Antibody variants against a heavy metal transport/detoxification protein

The target is a heavy metal transport/detoxification protein from Pseudomonadota.

Target sequence: MEKTYKVEGMTCGGCAQSVEKAIKGIAPAATVKVDLENKQVTVTGVEDDTLVAQAVEGAGFDYEGLVSP

Starting antibody Fv, numbered sequentially along each chain: VH: QITLKESGPTLVKPTQTLTLTCSFSGFSPNILILKDGWIRQPPGKALEWLALIYRNDQKYHTTSLKTRLTISKDTSKNQVVLTMTNMDPVDTATYYCARKVLQRSPSGRAVYIWGQGTTVTVSS VL: ELVLTQPPSVSAAPGQKVTISCSGSSSDFASLRVSWYQQLPGTAPKLLIYDNNKRASGIPDRFSGSKSGTSATLGITGLQTGDEADYYCGTKDSSTRLRVFGGGTELTVL

Predicted starting complex, target first:
Amino acid sequence: MEKTYKVEGMTCGGCAQSVEKAIKGIAPAATVKVDLENKQVTVTGVEDDTLVAQAVEGAGFDYEGLVSP
Amino acid sequence: QITLKESGPTLVKPTQTLTLTCSFSGFSPNILILKDGWIRQPPGKALEWLALIYRNDQKYHTTSLKTRLTISKDTSKNQVVLTMTNMDPVDTATYYCARKVLQRSPSGRAVYIWGQGTTVTVSS
Amino acid sequence: ELVLTQPPSVSAAPGQKVTISCSGSSSDFASLRVSWYQQLPGTAPKLLIYDNNKRASGIPDRFSGSKSGTSATLGITGLQTGDEADYYCGTKDSSTRLRVFGGGTELTVL
Repeated sequence: MEKTYKVEGMTCGGCAQSVEKAIKGIAPAATVKVDLENKQVTVTGVEDDTLVAQAVEGAGFDYEGLVSP
Repeated sequence: QITLKESGPTLVKPTQTLTLTCSFSGFSPNILILKDGWIRQPPGKALEWLALIYRNDQKYHTTSLKTRLTISKDTSKNQVVLTMTNMDPVDTATYYCARKVLQRSPSGRAVYIWGQGTTVTVSS
Repeated sequence: ELVLTQPPSVSAAPGQKVTISCSGSSSDFASLRVSWYQQLPGTAPKLLIYDNNKRASGIPDRFSGSKSGTSATLGITGLQTGDEADYYCGTKDSSTRLRVFGGGTELTVL
């Protein structure tokens, strides 16, 4: 299932790499796409949102939850 | 409901070290705890964030006080601790702890829950 | 270092409206999200507005927020005497990763 999360504090390409590495560190098979302009991270292959939250906050960014439809 | 309570001395002498503890009670399986922090407010003055600690133990401190502040957590006691060295009368303030939480809900909001605050006076 | 500047005080009569401004000292402010807090006398701050313009749970719609460029604004309509409080804007400082607050605005309802 593909899920998109709002993540604040990602202001550069290096930030995107850090978030991707953190999520893949907890879920190596996950697919991660970072949208710096919209402050969003799209993740496939992680069913537990709390793992995404832990990874994002652990990388030093602010997890703000699922993007509302 | 998560409830936060600050505890520690109300009076500290200049040069002493202040140690404040934030205790958390209440639990809900639908609440994700993201980070904990400390804020202070001198009498009649603005709020100032002091420090943050993330679930994975990453820590950030306000730059002007970085060498004086230590933040840590004790997960076995569900507590967060702030230590501030070399206290001075200008550090007299109300100290708040806060916890950033995410409630699993249609809104998907992450917010800080604040404690009631504890007033610390630094005086001879 | 990001500094948020607010007017020190505003006042208006019951039933009127006021706005409280918040200006950021850094160009990064334009991309940051602003929250607004109410602090009633003797209490901890309470969240009113998050993400620039979204009301927190239980906050009446007479409280509103907006943000444009380097400035954010809290709007309060239908003023009540219970609205007398200090109001703070807050956002994140990119360099420290900490939340940063404005100096606060004292609202008097006369």

Nothing here was measured; every structure and every effect on binding is a computed prediction.

Round 1 combines heavy-chain L32V/R55H with light-chain K92R. Beforehand, L32 rests on target T50, R55 grazes Q54, and K92 forms a salt bridge with D62. Once these mutations are in, the binder is predicted to bind more tightly, and it becomes the current lead. V32 and H55 both lie against target Q54, while R92 keeps the salt bridge and reaches G9. Broader contact may explain the gain, but no single mutation can be credited.

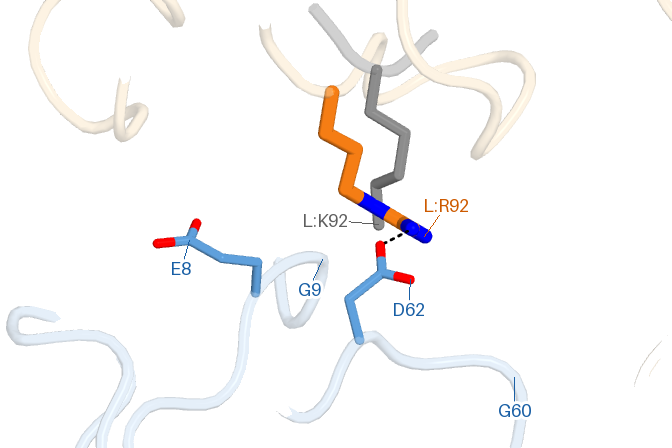
Light-chain K92R, with the old side chain in gray, the new one in orange, and target E8, G9, G60 and D62 in blue. Each close-up shows one of several predicted models, with close polar atoms joined by dashes; the text goes by what most predictions agree on, which may be fewer bonds.

Round 2 makes light-chain S94V, where the serine only brushes target T11. With this mutation included, the binder is expected to track the current lead closely, so the lead stays. Valine settles against T11, but that small contact apparently adds little.

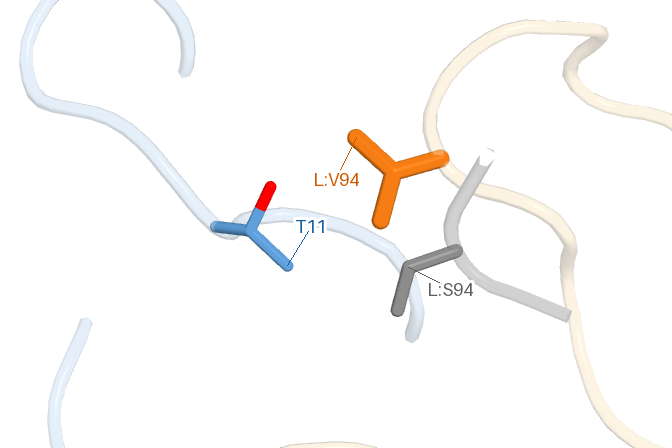
Light-chain S94V beside target T11.

Round 3 tries heavy-chain V32L/Q103D/S107P. V32 touches target T50 and Q54; the other two have no lasting contact. Benchmarked against the current lead, the variant ranks about equally for predicted binding and is set aside. Leucine covers the same residues, D103 stays free, and P107 skims target D49 and L66, probably too lightly to matter.

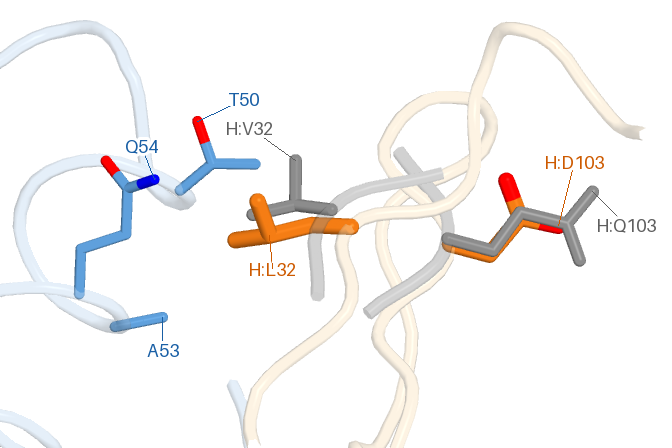
Heavy-chain V32L/Q103D with target T50, A53 and Q54.

Round 4 makes light-chain R33D. The arginine lies against target K6 and E8, its positive charge close to the lysine's. With aspartate in place, modelled binding is tighter, and this variant becomes the current lead. D33 forms salt bridges with target K6 and K39, and light-chain S31 gains a backbone hydrogen bond to K39. Attraction to the lysines seems to outweigh repulsion from nearby E8.

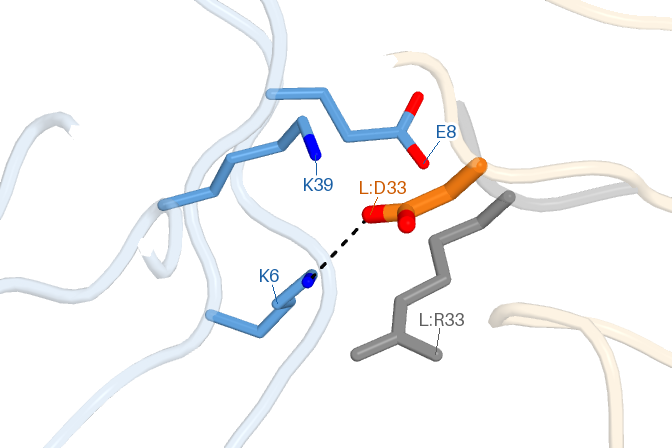
Light-chain R33D among target K6, E8 and K39.

Round 5 tries heavy-chain L102I/S107G. L102 sits against target T50 and Y63, while S107 has no steady partner. Carrying both mutations, the binder is predicted to keep pace with the current lead, which stays. Isoleucine holds those contacts and adds target A53, and glycine grazes D49 and L66. This patch appears to accept either hydrophobic shape.

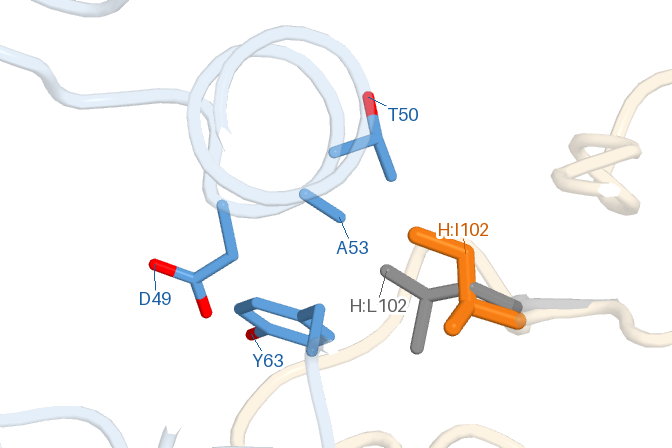
Heavy-chain L102I with target D49, T50, A53 and Y63.

Round 6 makes heavy-chain K100N/A110K. K100 forms salt bridges with target E57, D62 and E64 and hydrogen-bonds to the Y63 backbone; A110 touches Y63 and pairs backbones with E64. Set against the current lead, the variant ranks lower for predicted binding and is dropped. N100 hardly reaches the target, yet K110 takes over the old lysine's polar contacts, so the contacts do not fully explain the loss. Where the charge is anchored may matter.

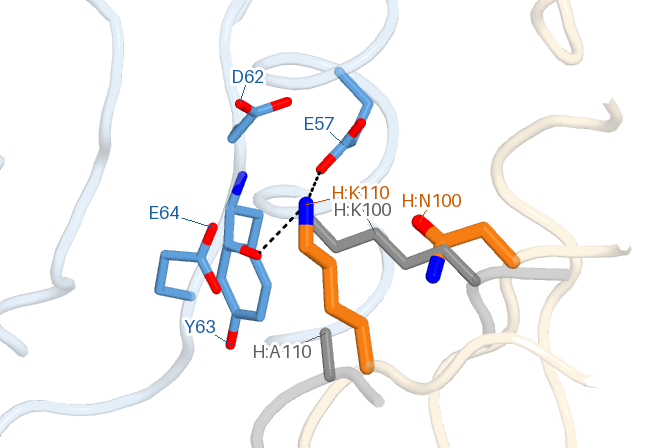
Heavy-chain K100N/A110K with target E57, D62, Y63 and E64.

Round 7 tries heavy-chain V32Q/K35R. V32 touches target T50 and Q54, and K35 forms salt bridges with E57 and D62. Once both are changed, the binder is predicted to bind much as before, and the current lead stands. Glutamine adds a hydrogen bond to target Q54, and arginine keeps the bridges, suggesting that either positive side chain serves.

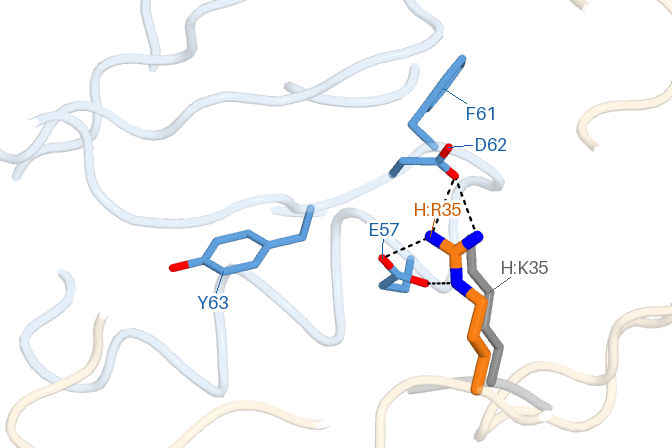
Heavy-chain K35R with target E57, F61, D62 and Y63.

Round 8 makes light-chain D33Y/R97K. D33 pairs with target K6 and K39, and R97 hydrogen-bonds to the G60 backbone. With these included, the binder is expected to fall far behind the current lead, so neither is kept. The binder shifts on the target: Y33 hydrogen-bonds to target E8 and the G9 backbone, while K97 merely rests on G60. Lost charge pairing is a plausible cause, though either mutation could contribute.

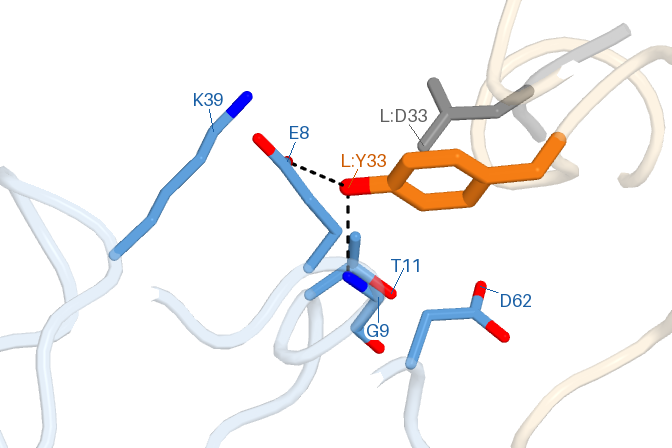
Light-chain D33Y near target E8, G9 and K39, with the old binder laid onto the new pose.

Round 9 combines heavy-chain L34N with light-chain D33E. L34 lies along target helix residues A53, Q54 and E57, and D33 bridges K6 and K39. Compared with the current lead, the variant ranks far lower for predicted binding and is discarded. N34 retains only target E57, while E33 keeps its salt bridge to K6 but loses that to K39. Reduced hydrophobic cover and an overlong acid may both hurt.

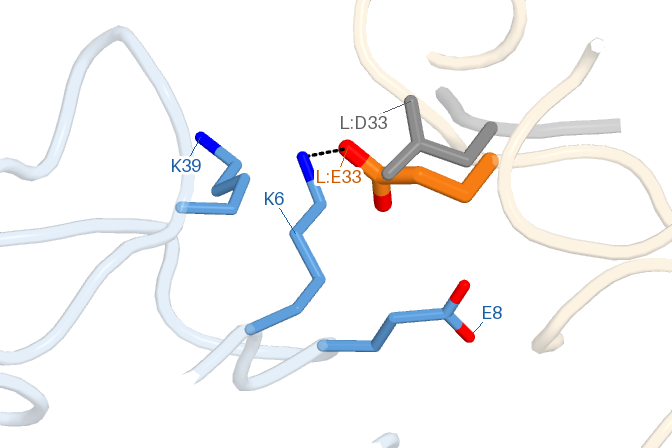
Light-chain D33E among target K6, E8 and K39.

Round 10 joins heavy-chain K35T to light-chain D51T/R92Y. K35 pairs with target E57 and D62, D51 touches K6, and R92 engages D62 and the G60 backbone. After these changes, computed binding is looser, so the current lead holds. T35 and T51 hydrogen-bond to target E57 and E64 respectively, and Y92 lies on G9 and T11. Neutral contacts probably cannot replace salt bridges on this acidic surface.

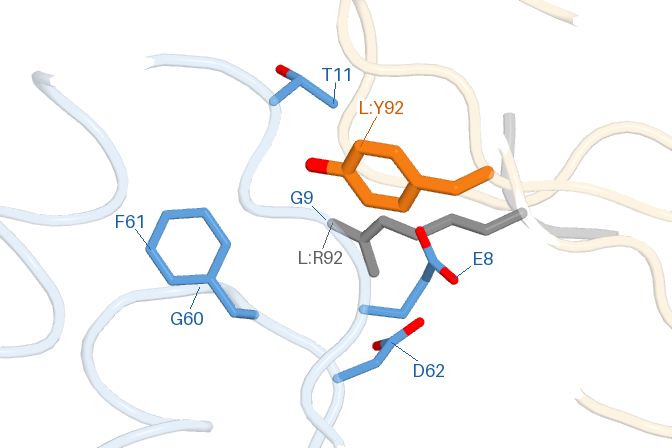
Light-chain R92Y with target G9, T11, G60 and D62.

Round 11 tries light-chain D33Y/R97G, replacing the partners of target K6 and K39 and of the G60 backbone. As long as this pair is included, the binder is predicted to underperform the current lead, and it is left out. Y33 leans on target K6 and G97 scarcely meets D62. The missing salt bridges and hydrogen bond likely account for the decline.

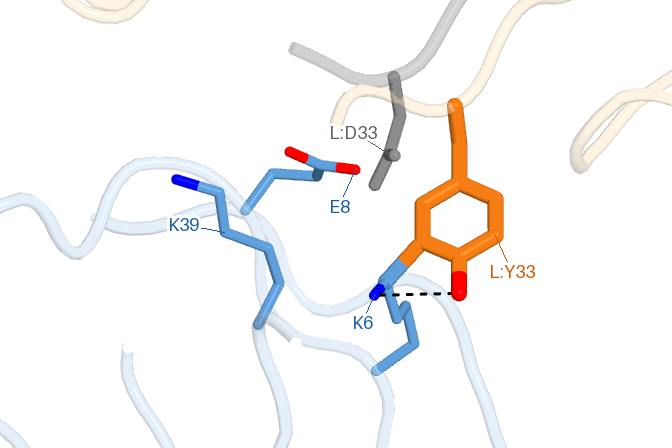
Light-chain D33Y with target K6, E8 and K39.

Round 12 makes light-chain D33Y alone, removing the aspartate that pairs with target K6 and K39. Benchmarked against the current lead, the variant ranks lower for modelled binding and is not kept. Tyrosine touches target E8 and hydrogen-bonds to K39, but cannot form salt bridges. This isolates a cost at light-chain 33, most likely from losing the negative charge.

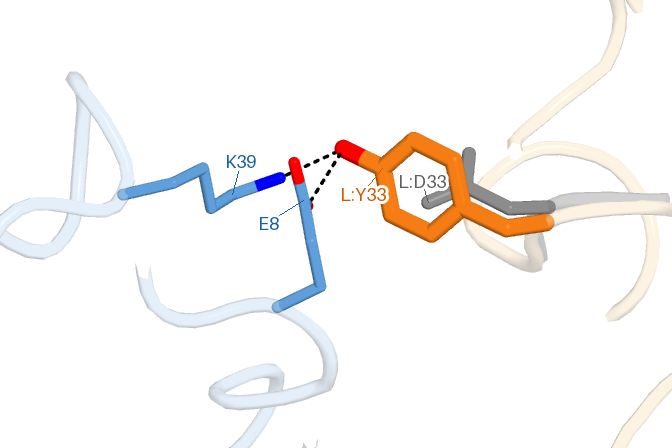
Light-chain D33Y beside target E8 and K39, with the old binder laid onto the new pose.

Round 13 tries heavy-chain L34N/S107H/R109N. L34 covers target A53, Q54 and E57, S107 is free, and R109 brushes E64 and G65. Once these are introduced, predicted binding loosens, and the current lead remains. N34 loses steady contact, H107 meets target L66, and N109 stays marginal. As in round 9, uncovering the helix is a likely cause, though L34N is not isolated.

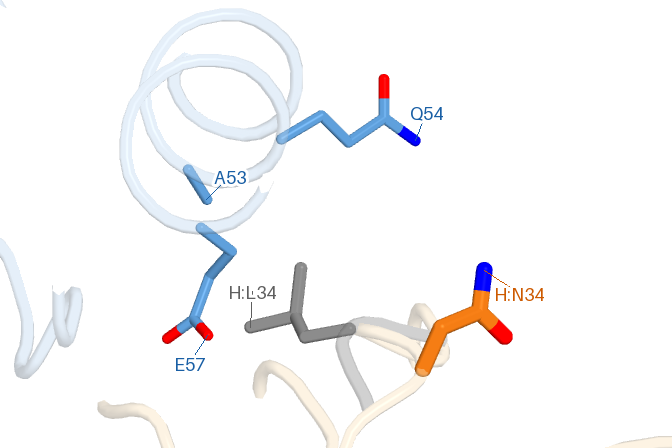
Heavy-chain L34N with target A53, Q54 and E57.

Round 14 makes heavy-chain V32L/Q103S. V32 touches target T50 and Q54, and Q103 grazes T50. With both included, the binder is expected to outbind the current lead, and it takes over. The new residues touch what the old ones did, so their contacts do not explain the gain. A subtle resettling may help, since heavy-chain H55 now hydrogen-bonds to the backbone of target Q54.

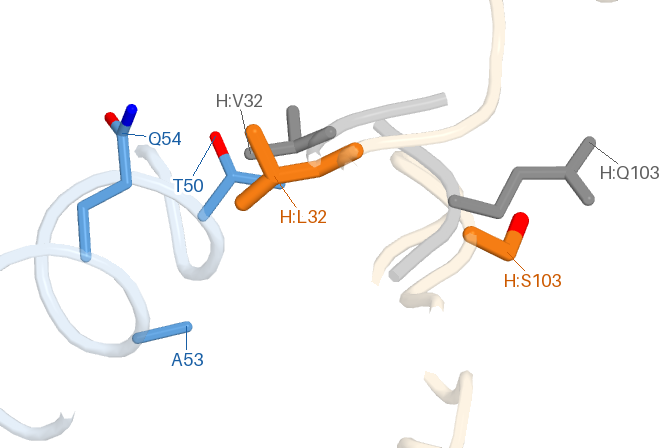
Heavy-chain V32L/Q103S with target T50, A53 and Q54.

Round 15 tries light-chain S31D/D33Y. S31 makes a backbone hydrogen bond with target K39, while D33 pairs with K6 and touches K39. Against the current lead, the variant ranks far lower for predicted binding and is dropped. D31 only just reaches target K39, and Y33 rests on K6 without a salt bridge. Loosening the hold on both lysines probably explains the fall.

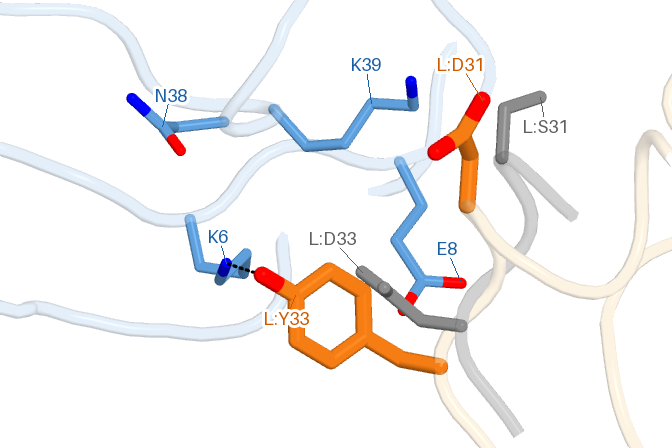
Light-chain S31D/D33Y with target K6, E8, N38 and K39.

The best design overall comes from round 14 and is predicted to bind far better than the start. It carries heavy-chain R55H/Q103S and light-chain R33D/K92R, with heavy-chain 32 back at leucine.

Final sequence: VH: QITLKESGPTLVKPTQTLTLTCSFSGFSPNILILKDGWIRQPPGKALEWLALIYHNDQKYHTTSLKTRLTISKDTSKNQVVLTMTNMDPVDTATYYCARKVLSRSPSGRAVYIWGQGTTVTVSS VL: ELVLTQPPSVSAAPGQKVTISCSGSSSDFASLDVSWYQQLPGTAPKLLIYDNNKRASGIPDRFSGSKSGTSATLGITGLQTGDEADYYCGTRDSSTRLRVFGGGTELTVL

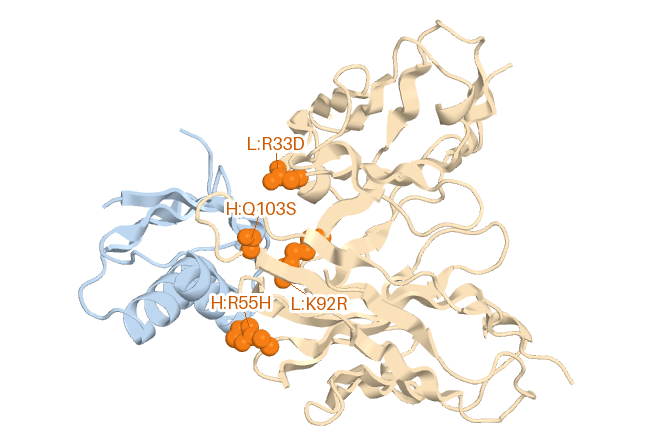
The whole final complex, with the target in pale blue, the binder in pale orange, and side chains that differ from the start as orange spheres.

The predictions favor a binder that matches this target's charges patch by patch. Acidic target E57, D62 and E64 call for positive side chains: lysine or arginine at heavy-chain 35, lysine at heavy-chain 100 and arginine at light-chain 92. Target K6 and K39 call for a short acid at light-chain 33, the best-supported preference, because single mutations place aspartate above both arginine and tyrosine.

Around the target helix and Y63, the favored designs offer hydrophobic cover, with leucine at heavy-chain 34 and leucine or isoleucine at heavy-chain 102, while heavy-chain 32 is more tolerant. In the best design, heavy-chain H55, N56 and A110 and light-chain R97 also hydrogen-bond to the target backbone.

The predictions argue against tyrosine or a positive charge at light-chain 33. Less certainly, since these changes came in combinations, they also disfavor glutamate there, asparagine at heavy-chain 34, and removing or relocating the positive charges that face the acidic patch. An extra contact alone, as with light-chain S94V, need not improve predicted binding.